User: The target is a polyketide cyclase from Actinomycetota, possibly a single domain of it.

Target sequence: MIEVVREREIEAAPAEVWDVVAAPERAPEWFAFADRVEVLDGEGVGQRQRQHGRWGKRSAEVDREITEYDAPRRYAWRHLAERLDGRPAPVFARTTRFEISLAPHGTGTLVRLRSAQEPASAVKALVMRAFGTRDVASAMDRSLDRLAALFRPA

Starting nanobody, numbered sequentially along the chain: QVQLQESGGGLVQAGGSLRVSCAASGRTSGIAVMAWFRQAPGKEREFLAAMSRSGETKYGDSVRGRFTISRDYAKNSVDLQLDGLRPEDTAVYYCAAAAADDSGSYYDTTFYWGQGTQVTVSS

Folding the sequences together gives this model.
């Protein structure tokens, strides 16, 4: 299991933060992993989505399925398929999950982002640890910074 | 590109020891992991050991406690010490490297393989 967790206090109530983080169409405003997220079908748990972004120098698509939808507290998904430049991505992880948790904290919200991956092999686990976790942590921090900026007073 | 050259294979008696070495050349700065595999005739390639750039190691179940992976920084090589050899350890031993460019994404990783070195263990 390779896990990355980042947290940030956001100056907004949980319901206000929820309206941003649980709306796929708003992902470009804050979520550094995605240039766009589109809904393919369904609602709530079981909804299928397509995330578009970049992984390294390649364009990436991730088909994902919502596994937790508990407003205004938890929004989570698992990866169904990954593509790079339109082709199936090399398999590095057997499973990948991403979780967004919101907890009241004073008059604001403690936002927690968690990525969890089960590596597909011992060699791939070492590769993922050598390269991937710092990039994921940095993207999470950028996402939380952008999220915080949406709620800052002018 | 990365080129890998194995050496140190040969014939050894059961219970003996052998050290196989893998020298990497070319764009070696991008290598994240060096690993050893083996393949006996008619069998699938078997993972033996791997070492990351930071020195983290992993071993295959069949060789636990008998084989030791180590790095020689001066030769830019990764060695596998084979101890307590048995006839069933007879195989071609392959070096592999996982390398990525400076972009930092492990999805850009390329796997390189050497040509292999024969290890034969006689009874």
């Amino acid at each position: 299991m390779i896990e990355v967790v980042r947290e940030r206090e956001i100056e907004a109530a949980p319901a206000e933060v929820w309206d941003v983080v649980a709306a796929p169409e708003r992902a470009p405003e804050w979520f550094a992993f995605a240039d766009r997220v589109e809904v393919l079908d369904g609602e709530g748990v079981g909804q299928r989505q397509r995330q578009h972004g970049r992984w390294g120098k390649r364009s990436a698509e991730v088909d994902r399925e919502i596994t937790e939808y508990d407003a205004p507290r938890r929004y989570a998904w698992r990866h169904l398929a990954e593509r790079l430049d339109g082709r199936p991505a090399p398999v590095f992880a057997r499973t990948t999950r991403f979780e967004i948790s919101l907890a009241p904290h004073g008059t604001g919200t403690l936002v927690r982002l968690r990525s969890a991956q089960e590596p597909a092999s011992a060699v791939k686990a070492l590769v993922m640890r050598a390269f991937g976790t710092r990039d994921v942590a940095s993207a999470m921090d950028r996402s939380l910074d952008r999220l915080a900026a949406l709620f800052r007073p002018a | 590109q990365v080129q890998l050259q194995e050496s140190g294979g040969g014939l050894v008696q059961a219970g003996g020891s052998l050290r196989v070495s893998c020298a990497a050349s070319g764009r070696t700065s991008g290598i994240a992991v060096m690993a050893w595999f083996r393949q006996a005739p008619g069998k699938e390639r078997e993972f033996l050991a791997a070492m990351s750039r930071s020195g983290e190691t992993k071993y295959g179940d069949s060789v636990r406690g008998r084989f030791t992976i180590s790095r020689d920084y001066a030769k830019n090589s990764v060695d596998l010490q084979l101890d307590g050899l048995r006839p069933e350890d007879t195989a071609v031993y392959y070096c592999a490297a996982a390398a990525a460019d400076d972009s930092g994404s492990y999805y850009d990783t390329t796997f390189y393989w050497g040509q292999g070195t024969q290890v034969t263990v006689s009874s």

Expert: All structures and binding changes here come from a computational model of the interface, not from measurements.

User: The first step mutates the nanobody's Val33 to Glu and Glu56 to Gly. What happens?

Expert: Predicted affinity decreases sharply, and the complex can no longer be modelled reliably. Val33, in CDR1, rests against the target's Leu126 and Val127, a greasy helical surface ill suited to a charge. Glu56, in CDR2, touches Leu126 and forms a salt bridge with the target's Arg129, which glycine cannot do. Either mutation could be responsible.

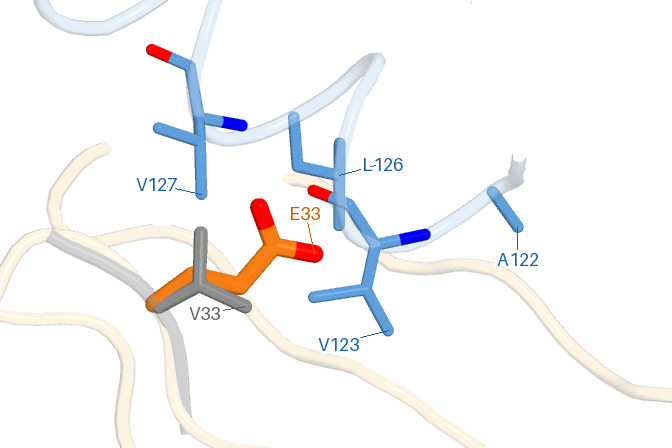
Val33 to Glu, overlaid on the earlier pose near target Leu126 and Val127, with the old side chain gray, the new one orange and target residues blue. The close-ups each come from a single predicted structure, whose polar contacts are dashed; only those that persist from model to model count as bonds in the text.

User: What about Lys58 to Met with Tyr106 to Met?

Expert: This pair is expected to reduce affinity. At position 58 in CDR2, methionine keeps the contacts with the target's Ala122 and Leu126 and removes a positive charge near its Arg129. At 106 in CDR3, it still reaches the target's Phe92, Met128 and Phe131 but loses Gly132. A flexible chain may fill that hydrophobic site less well than a ring.

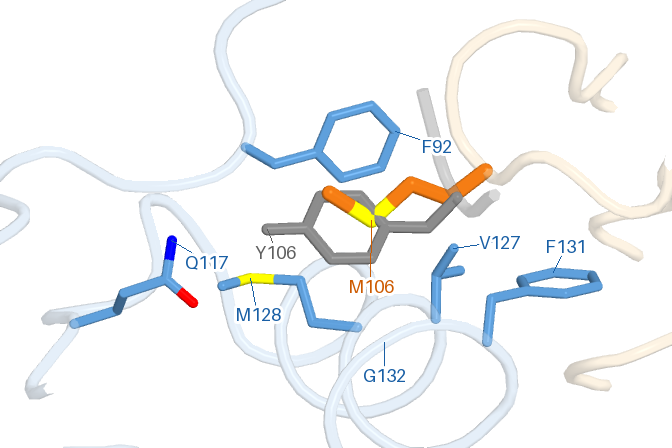
Tyr106 to Met among target Phe92, Met128, Phe131 and Gly132.

User: And Ser103 to Arg with Tyr107 to Asn?

Expert: The predicted effect is strongly negative, leaving no trustworthy binding pose. Both sit in CDR3. Ser103 has no lasting target contact, whereas Tyr107 lies against the target's Trp55, Leu84 and Phe92 and hydrogen-bonds to its Glu82. Asparagine is probably too short to cover that patch, though the new arginine may also interfere.

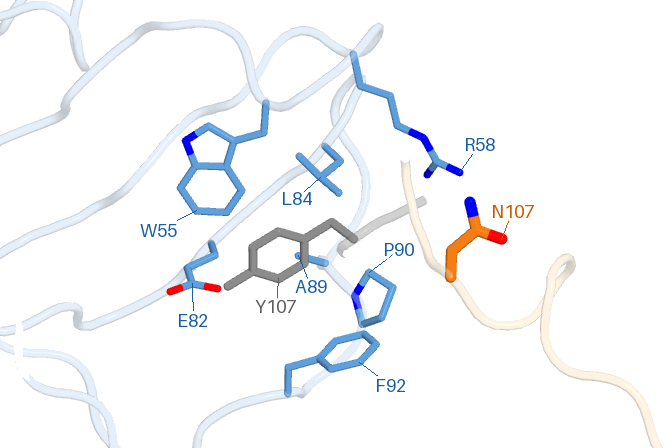
Tyr107 to Asn, overlaid on the earlier pose beside target Trp55, Glu82, Leu84 and Phe92.

User: How do Asp101 to Glu and Asp108 to Asn fare?

Expert: They are predicted to be tolerated, with essentially no change, so the starting sequence remains the working design. Both are in CDR3, and position 101 makes no steady contact in either form. Asn108 replaces the salt bridge to the target's Arg58 with a hydrogen bond, suggesting that a neutral polar partner can suffice.

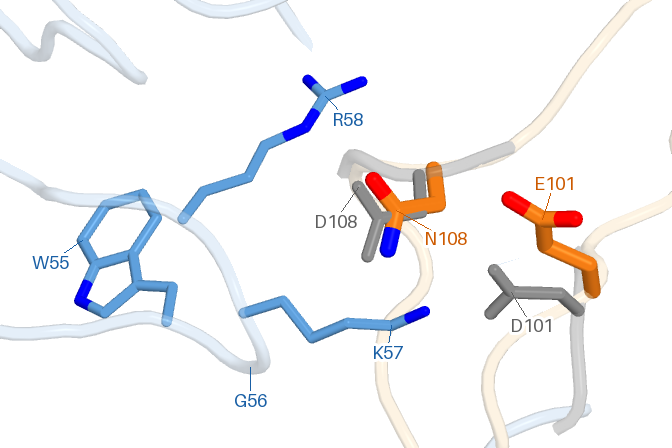
Asp108 to Asn, made with Asp101 to Glu, near target Arg58.

User: Suppose Ala100 goes to Met and Tyr106 to Leu.

Expert: That is predicted to be damaging. Met100, in CDR3, touches the target's Phe131 just as alanine does, so its length finds no new partner. Leu106 keeps the target's Phe92 and Met128 and adds Val127, but gives up Phe131 and Gly132. Hydrophobicity alone may not replace tyrosine's shape and reach.

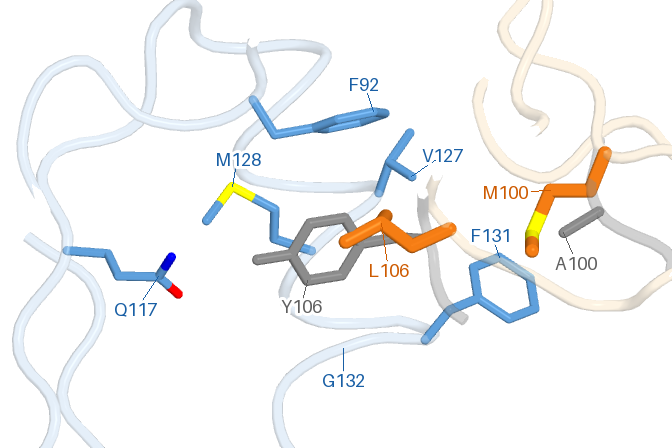
Tyr106 to Leu, made with Ala100 to Met, near target Phe92, Val127, Met128 and Phe131.

User: What comes of Val33 to Gln and Tyr107 to Ser?

Expert: A large drop in affinity is predicted, and the nanobody's placement becomes uncertain. Glutamine brings a polar group to where valine meets the target's Leu126 and Val127, while serine offers little surface for its Trp55, Leu84 and Phe92. Two hydrophobic patches are probably weakened at once.

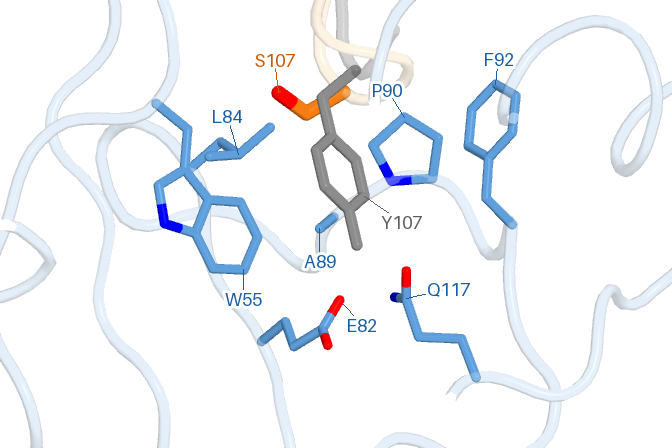
Tyr107 to Ser, overlaid on the earlier pose near target Trp55, Leu84 and Phe92.

User: How about Ala32 to Val with Tyr107 to Trp?

Expert: Predicted affinity increases, and this becomes the working design. In CDR1, Ala32 touches only the target's Phe131, while valine also reaches Val127 and Ala130. Trp107 retains the target's Trp55 and Leu84 and meets Pro90, but loses Phe92 and the hydrogen bond to Glu82. Extra nonpolar surface plausibly helps, although neither mutation can be credited alone.

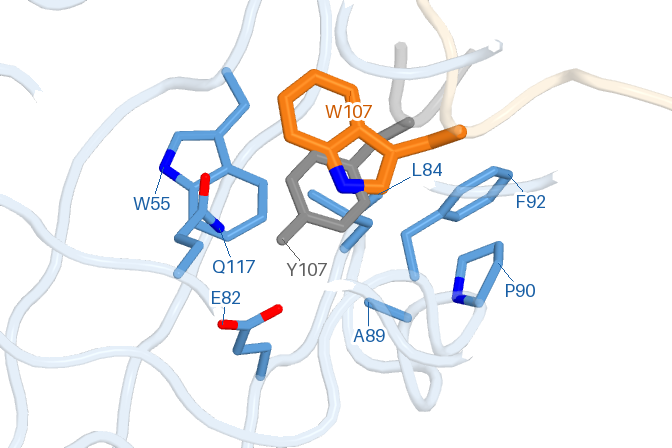
Tyr107 to Trp beside target Trp55, Leu84 and Pro90.

User: From there, what do Glu56 to Gln and Thr109 to Asn do?

Expert: They are expected to reduce affinity greatly, and no dependable pose emerges. Glutamine has glutamate's shape but lacks the charge for a salt bridge with the target's Arg129. In CDR3, asparagine lacks the methyl group that may suit Thr109 to its contact with the target's Val127. Both losses could matter.

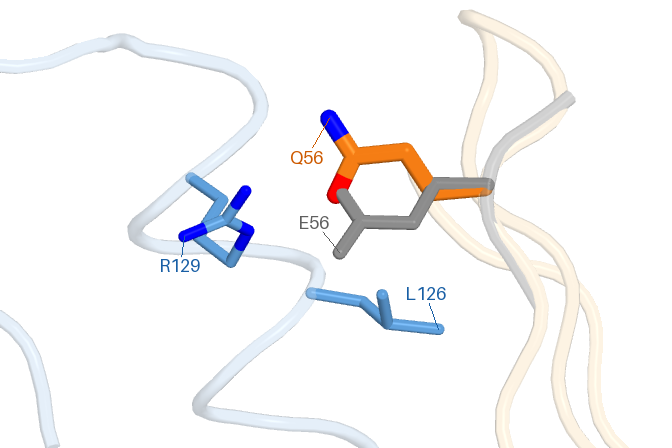
Glu56 to Gln, overlaid on the earlier pose near target Leu126 and Arg129.

User: And Val33 to Leu with Glu56 to Asp?

Expert: These are predicted to be severely damaging, with the binding arrangement again unresolved. Both preserve chemical character but alter geometry. Leucine may crowd the target's Leu126 and Val127, and the shorter aspartate may struggle to reach its Arg129. Fit therefore seems to matter at one or both positions.

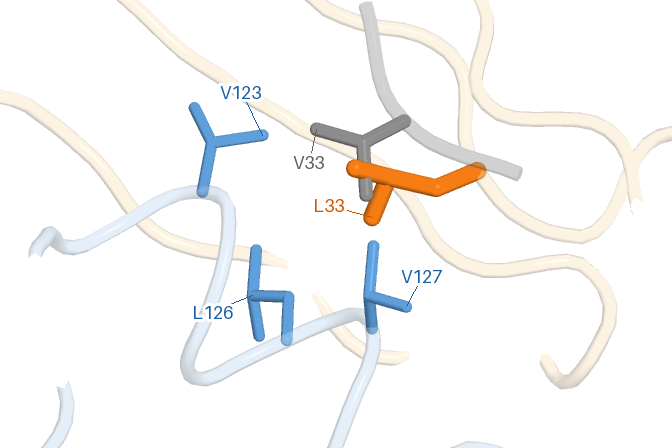
Val33 to Leu near target Val123, Leu126 and Val127.

User: What is the effect of Lys58 to Met with Gly104 to Met?

Expert: The predicted effect is negative. In the working design, Lys58 lies along the target's Ala122, Ala125 and Leu126, and methionine loses Ala125. In CDR3, Gly104 grazes the target's Phe131, and Met104 only brushes Phe131 and Asp135. The nanobody's Tyr106 gains a hydrogen bond to the target's Gln117, yet the design still falls behind. Both variants carrying Met58 do so, hinting that lysine fits better.

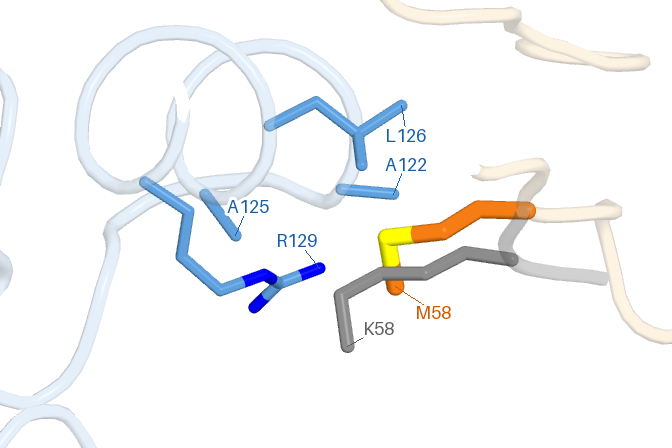
Lys58 to Met near target Ala122, Ala125, Leu126 and Arg129.

User: What about Ala35 to Ser and Gly104 to Asn?

Expert: This step is predicted to be advantageous, and both mutations join the working design. Position 35, in CDR1, only skims the target's Val123 before and after. Asn104 lightly touches the target's Asp135 as well as Phe131. Such faint contacts do not explain the gain.

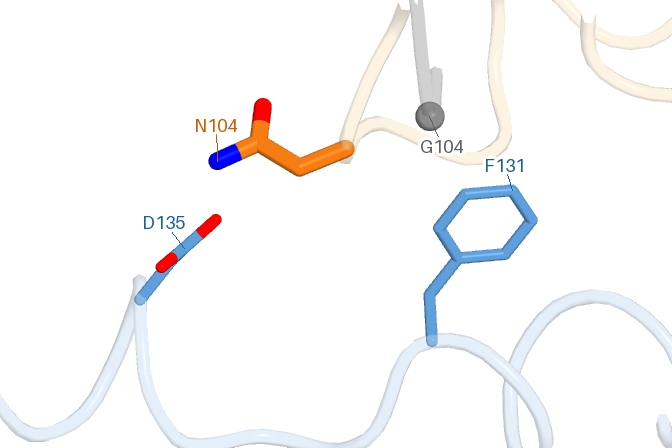
Gly104 to Asn near target Phe131 and Asp135.

User: How do Trp107 to Glu and Thr109 to Val compare?

Expert: Predicted affinity is about unchanged, so neither is carried forward. Glu107 still lies against the target's Trp55 and Leu84 and also touches Pro90, perhaps through its methylene groups. Val109 keeps the target's Val127 and adds Phe131. A gain at one position could mask a loss at the other, but a ring at 107 appears dispensable in this combination.

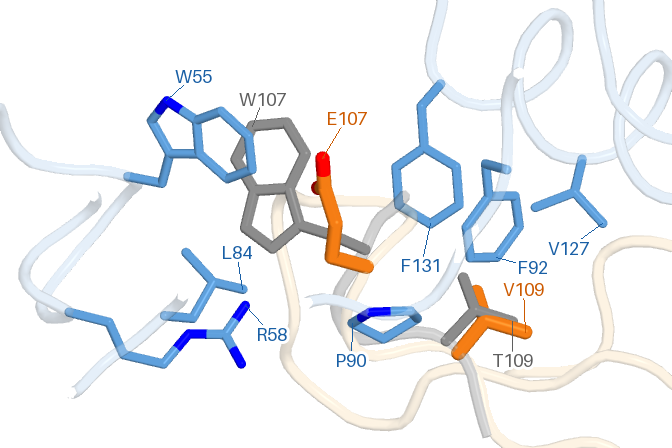
Trp107 to Glu and Thr109 to Val near target Trp55, Leu84, Pro90, Val127 and Phe131.

User: And Asp108 to Glu with Phe111 to Met?

Expert: The pair is expected to enhance affinity and enters the working design. Glu108 preserves the salt bridge with the target's Arg58, and its longer chain now also rests against that arginine. In CDR3, Phe111 touches the target's Phe92, whereas Met111 meets Val123 on the helix. Either change in packing could contribute.

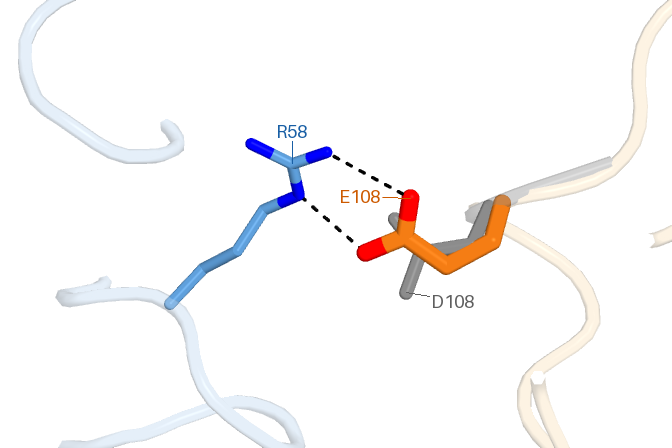
Asp108 to Glu beside target Arg58.

User: What happens with Asn104 to Leu and Tyr106 to Ala?

Expert: Predicted affinity decreases steeply. Leu104 makes firmer contact with the target's Phe131, but Ala106 keeps only Phe131, abandoning Phe92 and Met128. Elsewhere, the nanobody's Val32 loses the target's Val127, and Glu108 no longer lies against Arg58. Removing the ring probably leaves a cavity and loosens the surrounding interface.

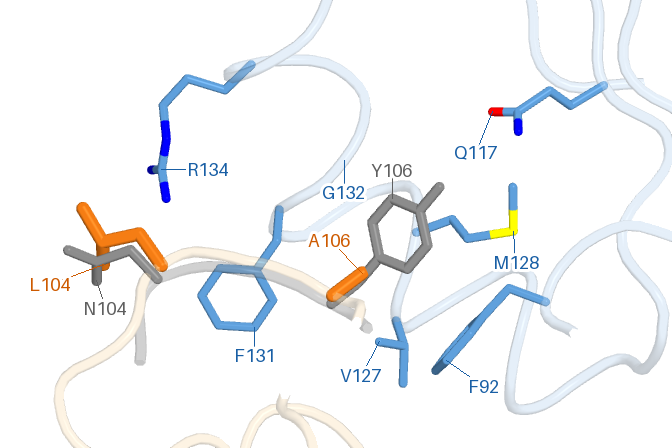
Tyr106 to Ala, made with Asn104 to Leu, near target Phe92, Met128 and Phe131.

User: What about Val32 to Ile with Tyr106 to Trp?

Expert: This combination is predicted to be damaging. Ile32 touches the target's Val127 and Phe131, as valine does. Trp106 keeps tyrosine's partners, adds the target's Val127 and Gly132, and hydrogen-bonds to its Asp135. The nanobody's Val33, Lys58 and Ser103 also gain contacts. However, its Trp107, Thr109 and Met111 lose the target's Leu84, Val127 and Val123, respectively. The added bulk may displace the rest of CDR3.

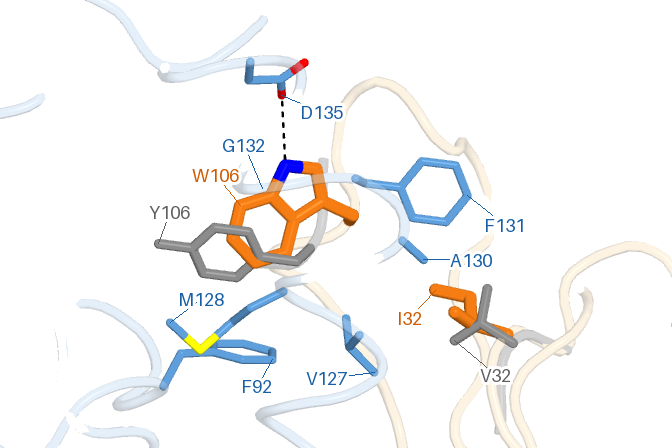
Tyr106 to Trp, made with Val32 to Ile, near target Phe92, Met128, Phe131 and Asp135.

User: Which design comes out best overall?

Expert: It is the working design carrying Ala32 to Val, Ala35 to Ser, Gly104 to Asn, Tyr107 to Trp, Asp108 to Glu and Phe111 to Met. Its predicted affinity is far higher than the start's, and its interface is modelled with confidence.

Final sequence: QVQLQESGGGLVQAGGSLRVSCAASGRTSGIVVMSWFRQAPGKEREFLAAMSRSGETKYGDSVRGRFTISRDYAKNSVDLQLDGLRPEDTAVYYCAAAAADDSNSYWETTMYWGQGTQVTVSS

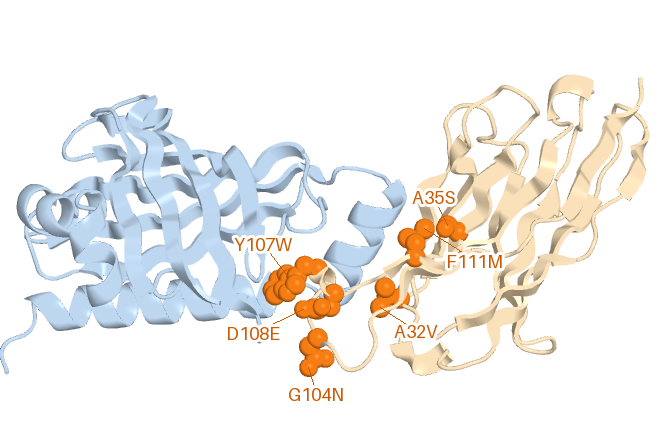
The final complex, with the target pale blue, the nanobody pale orange and side chains that differ from the start as orange spheres.

User: So what does this target want from a binder?

Expert: The predictions favor close-fitting nonpolar cover for the target's helical surface from Ala122 to Phe131. The nanobody supplies it through valines at 32 and 33, framework Phe37 and Phe47, and Met111, supported by Ser52, Thr109 and the aliphatic part of Lys58. Tyrosine is preferred at 106, against the target's Phe92, Met128 and Phe131. Position 107 seems to need enough length to reach the target's Trp55 and Leu84, as tryptophan does in the best design.

The target's arginines are best met by the nanobody's Glu56 at Arg129 and Glu108 at Arg58, although a neutral hydrogen-bonding partner appears acceptable at 108.

The predictions argue against polar or bulkier residues at 33, shortening or neutralizing Glu56, methionine at 58, replacing Tyr106, and short polar residues at 107. Because every step changes two positions, these preferences remain inferences from pairs.